# Editing a minibinder against an Acinetobacter flavodoxin-like protein

The target is a flavodoxin-like domain-containing protein from Acinetobacter.

Target sequence: MNILVTYASMTGTAEFVSEELHDQLEGMGLSSTLLDMGDLDIEQIKAFDKVIICSSSYGAGDVPSNGAKFYKALTEAQLDLSSIDFAVCGIGDGSYVHTFCGAAKKFQAALQQAKANEFSEALFHDCRKDDEPEVKAVEWVTDIFAGCPT

Starting binder: SEKEEFRNAAKDYVEKLAAKYPELLDDLYSIGEGYNVEVDRDPGFDKDAKLAEVKKALDAPVAAAQQ

A model of the two together, with the target as the first chain:
Amino acid sequence: MNILVTYASMTGTAEFVSEELHDQLEGMGLSSTLLDMGDLDIEQIKAFDKVIICSSSYGAGDVPSNGAKFYKALTEAQLDLSSIDFAVCGIGDGSYVHTFCGAAKKFQAALQQAKANEFSEALFHDCRKDDEPEVKAVEWVTDIFAGCPT
Amino acid sequence: SEKEEFRNAAKDYVEKLAAKYPELLDDLYSIGEGYNVEVDRDPGFDKDAKLAEVKKALDAPVAAAQQ
Repeated sequence: MNILVTYASMTGTAEFVSEELHDQLEGMGLSSTLLDMGDLDIEQIKAFDKVIICSSSYGAGDVPSNGAKFYKALTEAQLDLSSIDFAVCGIGDGSYVHTFCGAAKKFQAALQQAKANEFSEALFHDCRKDDEPEVKAVEWVTDIFAGCPT
Repeated sequence: SEKEEFRNAAKDYVEKLAAKYPELLDDLYSIGEGYNVEVDRDPGFDKDAKLAEVKKALDAPVAAAQQ
């Protein structure tokens, strides 16, 4: 199984979480590729069996800037990503109830619109309740891939 | 802590603007949330500088709506 972990972050929050996810997946014997979403071309995702999107919440009413190219490609192309399995990890602030994890939810919706299959319930982390999003994310992927053969 | 003081002050400013400009609530909330999430991993964090930065970002959609 070949897994892409890709992140969108303004100052490194989702990058740190994604680094910990990548390390955990490799520690479990799974093949993982970690990629800055700003370096991701949309055609590259078809080389992977599963894609994990990790995004912090956005400033200025959009996705983080390093995710903007990939997000635009997801929403503007006539895409068929039905061969792609994805999961989403969002990092937000629950006191902002109307926009909670809005960037992660935008990626989730765009992938679903492109016919991709969401293979696990998304993780939406609230920085007001817990300041260790990477710990929760590692637990999440550990549960998803428990007993998975190497 | 200064990060906690930032988050509370930023939220207060967002709520003040959202009460006055309810049509901008989602824009104001999304800006405030983005700054709050990123503060924990900001190695150069300065509370006063960051608060000025977020207030300027929050004032932009208000100024655009008033033209």

All structures and outcomes here are computed rather than measured, so real binding may differ.

## Step 1: K11L

In the binder's first helix, K11 hydrogen-bonded to the backbone of target S95 and rested against target Y96.

With K11L in place, predicted binding rose. Leucine lay against both residues, and its backbone hydrogen-bonded to Y96. A compact, nonpolar side chain probably suits this aromatic neighbour better than a flexible, charged one. This design became the reference, the base for further edits.

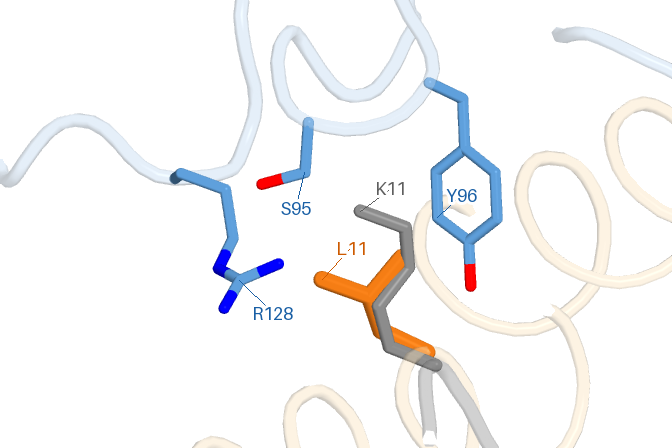
K11L beside target S95, Y96 and R128, with the old side chain gray, the new one orange and target residues blue. Throughout, dashed lines are the polar contacts of just the one model drawn; the text follows the consensus of the predictions, so the two can differ.

## Step 2: E4L + V37L

E4, in helix 1, formed a salt bridge with target R128. V37, in helix 2, nestled against target T13, I91 and G92, with a backbone hydrogen bond to T13.

The model returned greatly impaired binding for the pair and could not place the binder reliably. Leucine cannot make the salt bridge and may be too large for valine's niche, but either edit could have been responsible. Both were dropped.

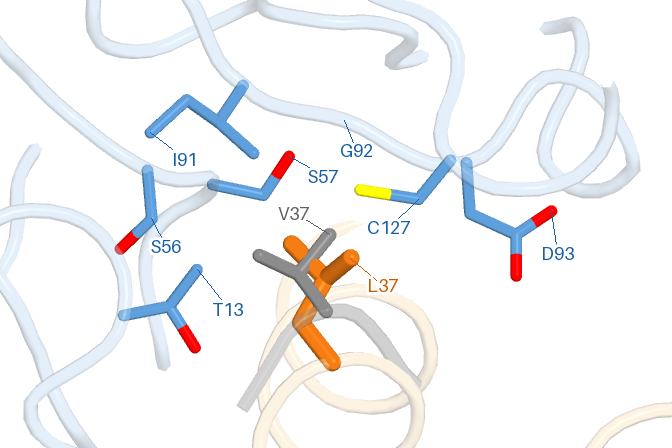
V37L near target T13, I91 and G92.

## Step 3: Y29L + G34N

Both positions lie in helix 2. Y29 leaned on target Y96, H98 and T99, while G34 grazed target M10, S57 and Y58.

Carrying both edits, the binder was predicted to be far weaker than the reference, with no dependable bound structure. Losing the ring may have cost contact area, or asparagine may have crowded a gap that only glycine fitted. Neither was kept.

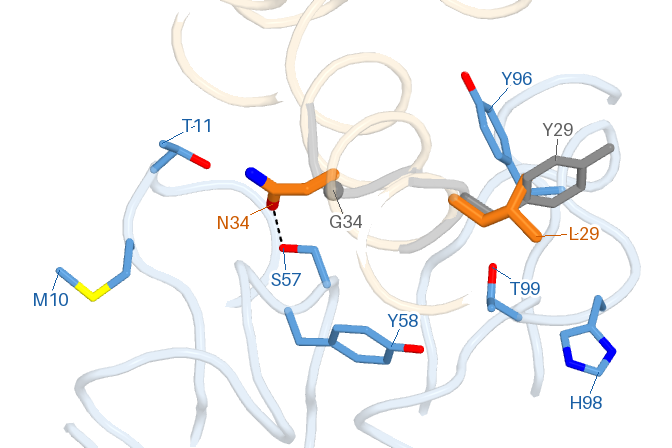
Y29L + G34N among target M10, S57, Y58, Y96, H98 and T99.

## Step 4: Y29N

This edit changed only the tyrosine that spanned target Y96, H98 and T99.

With Y29N included, the binder was expected to underperform the reference. Asparagine reached Y96 and T99 but not H98. Binder L25 also lost H98, and binder N8 lost its hydrogen bond to target R128. A small amide probably cannot cover the patch as a broad ring does, so tyrosine stayed.

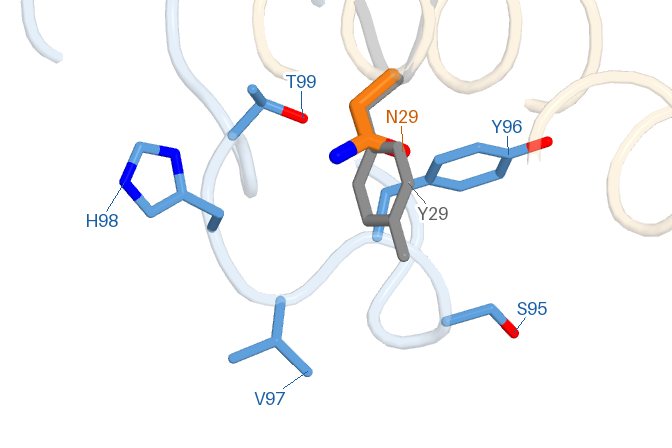
Y29N beside target Y96, H98 and T99.

## Step 5: D40A

D40, in the loop after helix 2, had no lasting contact with the target.

In the computational screen, D40A left predicted binding about the same. Alanine only brushed target C127, D131 and P133, suggesting a peripheral position where the charge matters little. The reference stood.

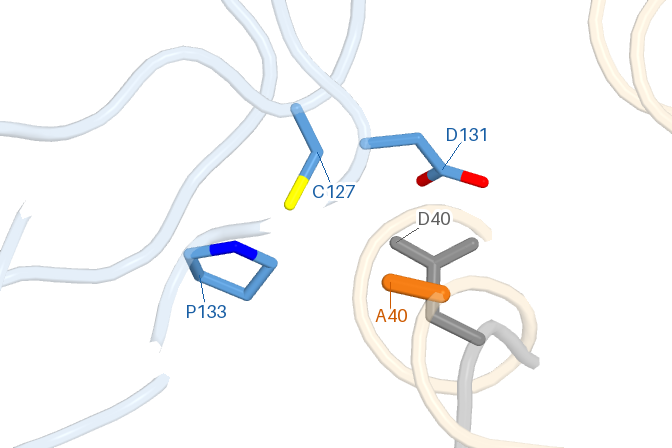
D40A near target C127, D131 and P133.

## Step 6: N36S

N36, in helix 2, sat against target D93 and hydrogen-bonded to it.

With N36S in place, predicted binding rose sharply. Serine kept both interactions, and binder R7 gained a contact with target C127. A shorter hydrogen-bond donor may let the binder settle more snugly, though the small change in contacts does not fully explain so large a gain. N36S joined K11L in the reference.

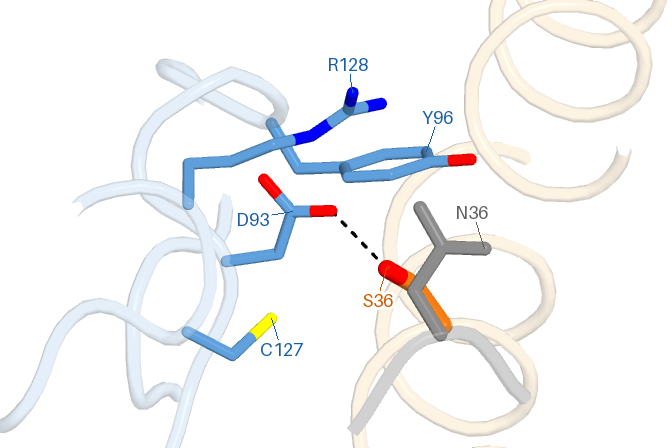
N36S with target D93, Y96, C127 and R128.

## Step 7: P43S + P61R

P43 sat in the loop after helix 2, and P61 in helix 3. Neither touched the target consistently.

The model's output for the pair was improved binding. The new residues also stayed clear of the interface, but binder D27 gained a hydrogen bond to the backbone of target G61. Proline disrupts helices, so replacing P61 may have steadied the fold. The effect seems indirect and cannot be assigned to one edit. Both entered the reference.

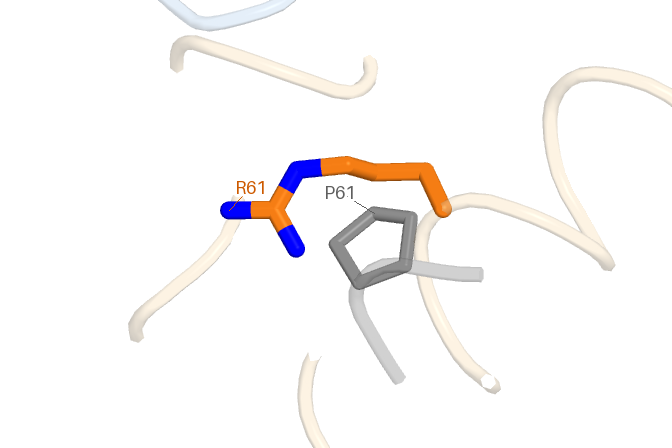
P61R, with no target residue close enough to draw.

## Step 8: G34D + R41K

G34 lightly touched target S57, and R41, in the loop after helix 2, lay along target T13 and F16.

Carrying this pair, the binder was probably much weaker than the reference, and its modelled position was uncertain. Like step 3, this put a side chain where glycine had none. Lysine also lacks arginine's flat guanidinium group, which sits well against aromatic rings. Either change could explain the result, and both were discarded.

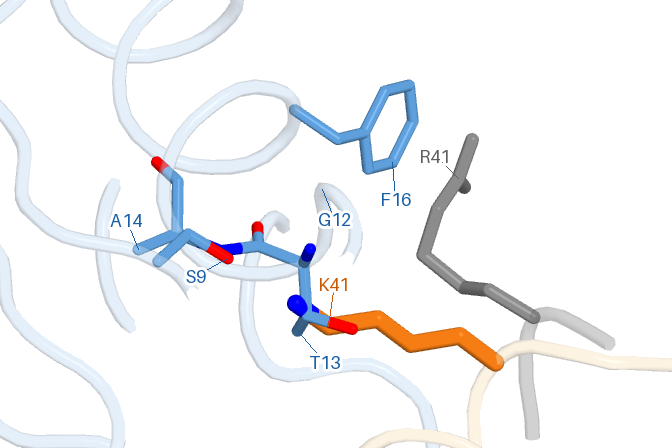
R41K near target G12, T13 and F16, with the variant laid onto the earlier design's pose.

## Step 9: Y29A

Y29 still covered target Y96, H98 and T99, and this edit cut it back to a methyl group.

With Y29A included, the binder was expected to trail the reference. Alanine retained only T99, and binder D27 lost its bond to target G61. Binder E4 gained a salt bridge to target R128 and binder E38 engaged target M10, apparently without compensating. Together with Y29N, this suggested that the patch needs a large side chain. Y29 was retained.

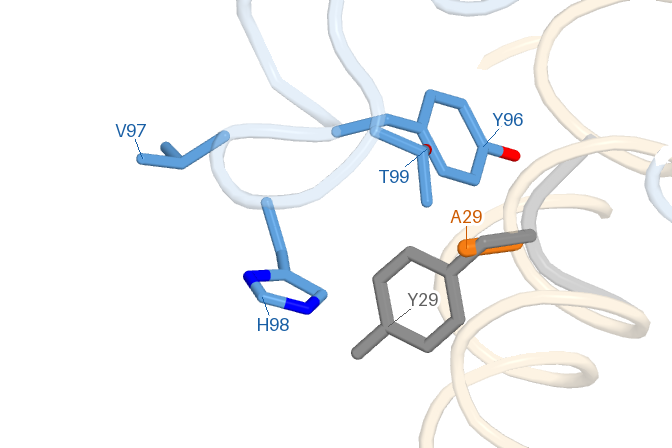
Y29A beside target Y96, H98 and T99.

## Step 10: S36K + R41E

S36 hydrogen-bonded to target D93, while R41 rested on target T13 and F16.

In the screen, the pair was predicted to weaken binding severely, leaving no trustworthy complex. Lysine complements aspartate in charge but may be too long here. Glutamate reverses the charge at 41 on a target that is acidic overall. The two effects could not be separated, and the reference was unchanged.

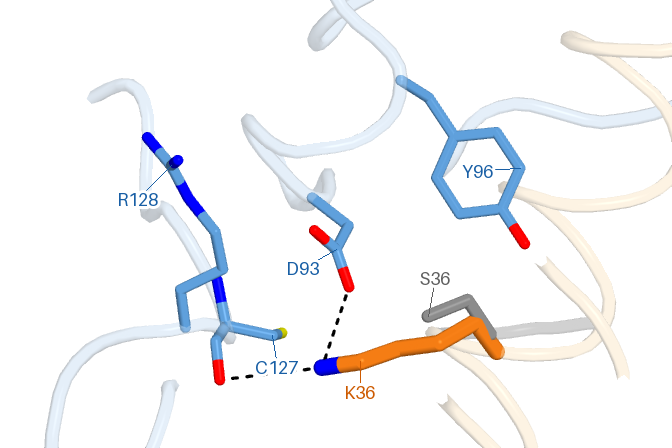
S36K with target D93, Y96, C127 and R128.

## Step 11: R7Q + G32F

R7, in helix 1, contacted target C127 and R128, with a backbone hydrogen bond to R128. G32, in helix 2, skimmed target Y96.

With these edits in place, predicted binding fell steeply, and the model found no convincing way to dock the binder. Phenylalanine may not fit in the glycine's space, or glutamine may have given up arginine's contacts. Neither edit went forward.

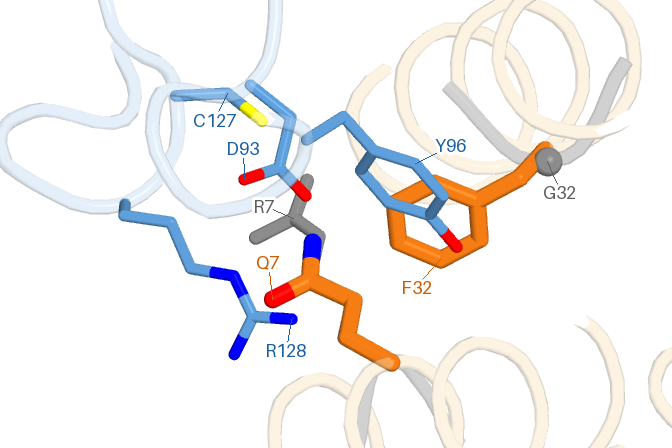
R7Q + G32F near target D93, Y96, C127 and R128, with the variant laid onto the earlier design's pose.

## Step 12: S30D + E38L

In helix 2, S30 touched target G59, and E38 hydrogen-bonded to target T11 and T13, including the T13 backbone.

The model reported impaired binding. Aspartate gained hydrogen bonds to target T99 and the G61 backbone, and binder R7 gained one to the backbone of target C127. Leucine, however, only leaned on T11, while binder D27 lost its G61 bond and binder V37 lost T13.

The target's threonine-rich stretch offers hydrogen-bond donors that suit a carboxylate and that leucine cannot satisfy. That is a plausible cause, although neither edit was tested alone. Both were dropped.

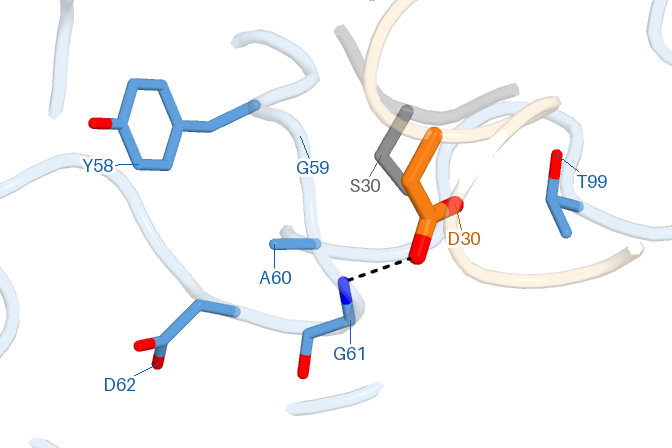
S30D near target G59, A60, G61 and T99.

## Step 13: A10F + E38L

A10, in helix 1, made glancing contact with target Y96, while E38 held its hydrogen bonds to target T11 and T13.

Carrying the pair, the binder was probably far weaker than the reference, with no reliable placement. Both E38L variants had now fared poorly, consistent with a need for the carboxylate. The deeper fall here might reflect crowding by phenylalanine or the absence of S30D. The reference stood.

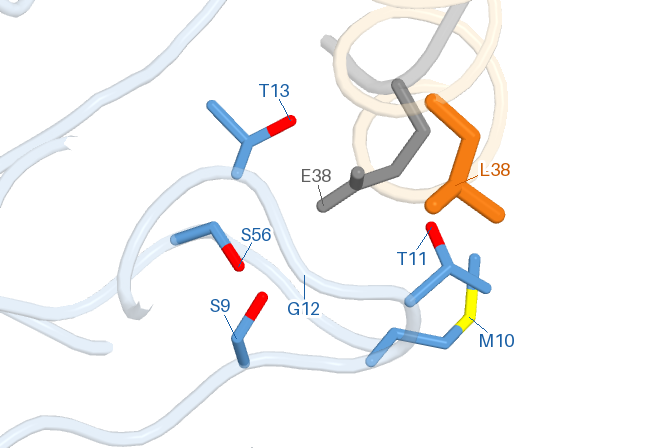
E38L near target M10, T11, G12 and T13, with the variant laid onto the earlier design's pose.

## Step 14: L25E + D48E

L25, in helix 2, rested against target H98. D48, in helix 3, made no persistent target contact.

With both edits included, the binder was expected to fall short of the reference. Glutamate at 25 still touched H98, and position 48 stayed out of contact. Binder E4 gained a salt bridge to target R128, but the hydrogen bonds from binder L11 to target Y96 and from binder D27 to target G61 disappeared. Leucine may seat better against the histidine ring, though the edited residues' own contacts do not explain the decline. Neither edit was kept.

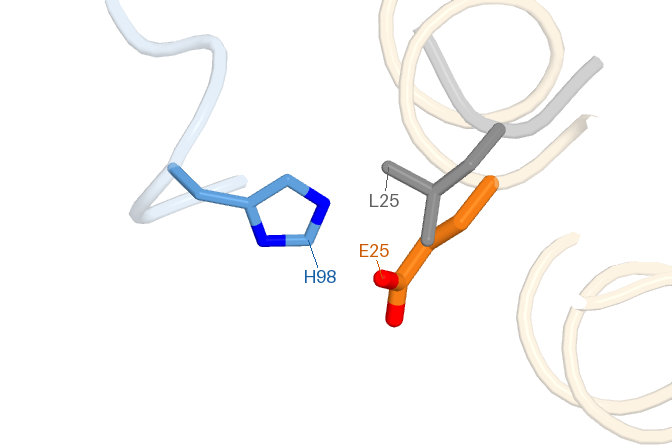
L25E beside target H98.

## Step 15: N8L + E33D

N8, in helix 1, hydrogen-bonded to target R128. E33, in helix 2, reached among target S57, G92, D93, Y96 and F100, hydrogen-bonding to target T99 and the backbones of D93 and C101.

In the screen, the pair was predicted to weaken binding greatly. Leucine merely grazed R128, and aspartate kept only the D93 backbone bond and the Y96 contact. Binder R7 lost its hold on target C127 and R128 and was left near R128's like charge, though binder E38 gained a bond to the backbone of target G12.

Aspartate, one carbon shorter, probably could not span the pocket, but the loss of N8's amide may also have mattered. Both edits were rejected.

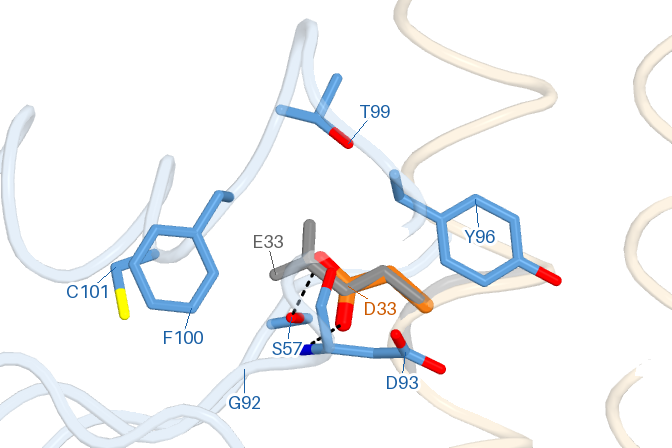
E33D among target S57, G92, D93, Y96, T99, F100 and C101.

## Step 16: R41S

Here the arginine lying along target T13 and F16 was changed by itself.

With R41S in place, predicted binding fell sharply. Serine scarcely reached T13 and lost F16. This isolated the importance of R41, probably for its long, flat-tipped, positive side chain, and fitted the paired results with lysine and glutamate. Arginine stayed.

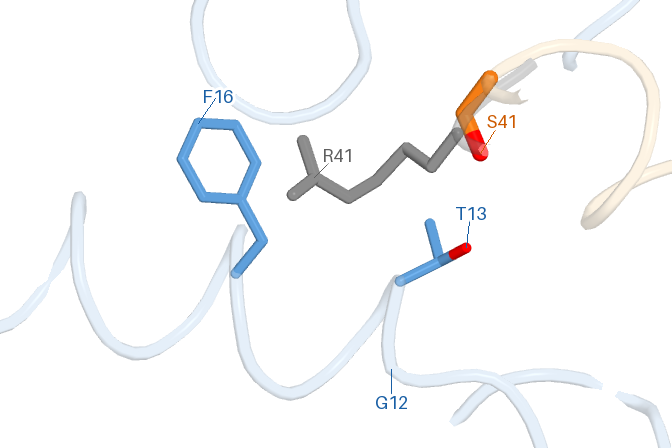
R41S near target G12, T13 and F16.

## Step 17: F6Y + S36I

F6, in helix 1, had no regular target contact, while S36 hydrogen-bonded to target D93.

The model indicated greatly impaired binding and gave no credible bound arrangement. Isoleucine adds bulk and cannot donate a side-chain hydrogen bond to aspartate, though the new hydroxyl at position 6 could also have disturbed the binder's fold. Both edits were set aside.

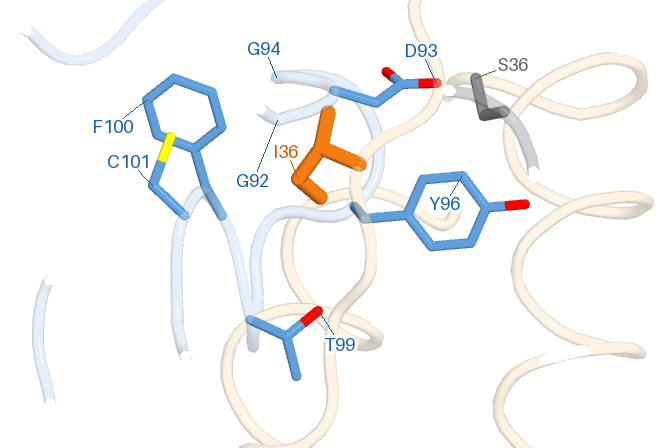
S36I near target G92, D93 and Y96, with the variant laid onto the earlier design's pose.

## The final design

The best design came from step 7 and carried K11L + N36S + P43S + P61R. It was predicted to bind far better than the start, with a confidently modelled interface.

Final binder: SEKEEFRNAALDYVEKLAAKYPELLDDLYSIGEGYSVEVDRDSGFDKDAKLAEVKKALDARVAAAQQ

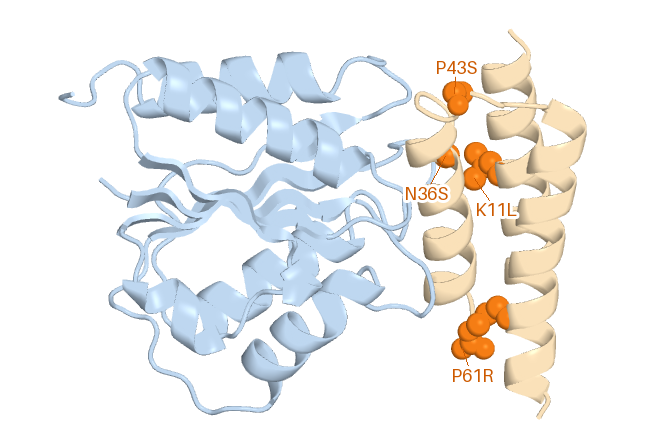
The whole final complex, with the target pale blue, the binder pale orange and side chains that differ from the start as orange spheres.

## What this target wants

Single edits gave the clearest lessons. The predictions favored leucine over lysine at binder position 11 and a broad ring at 29, both against target Y96. They also favored a small hydrogen-bond donor at 36 facing target D93, and arginine at 41 along target T13 and F16.

Paired edits gave less certain support to the rest of the interface. There, the predictions favored keeping glutamates at binder positions 33 and 38, which reach the target's backbone and threonine hydroxyls. They also favored leaving V37 against target I91 and G92, L25 against target H98, and R7 and N8 beside target R128. Away from the interface, replacing the two prolines together was predicted to help.

The predictions argued against shrinking binder Y29 or R41 and, more tentatively, against shortening E33, making E38 nonpolar, or adding bulk at A10, G32, G34 or S36.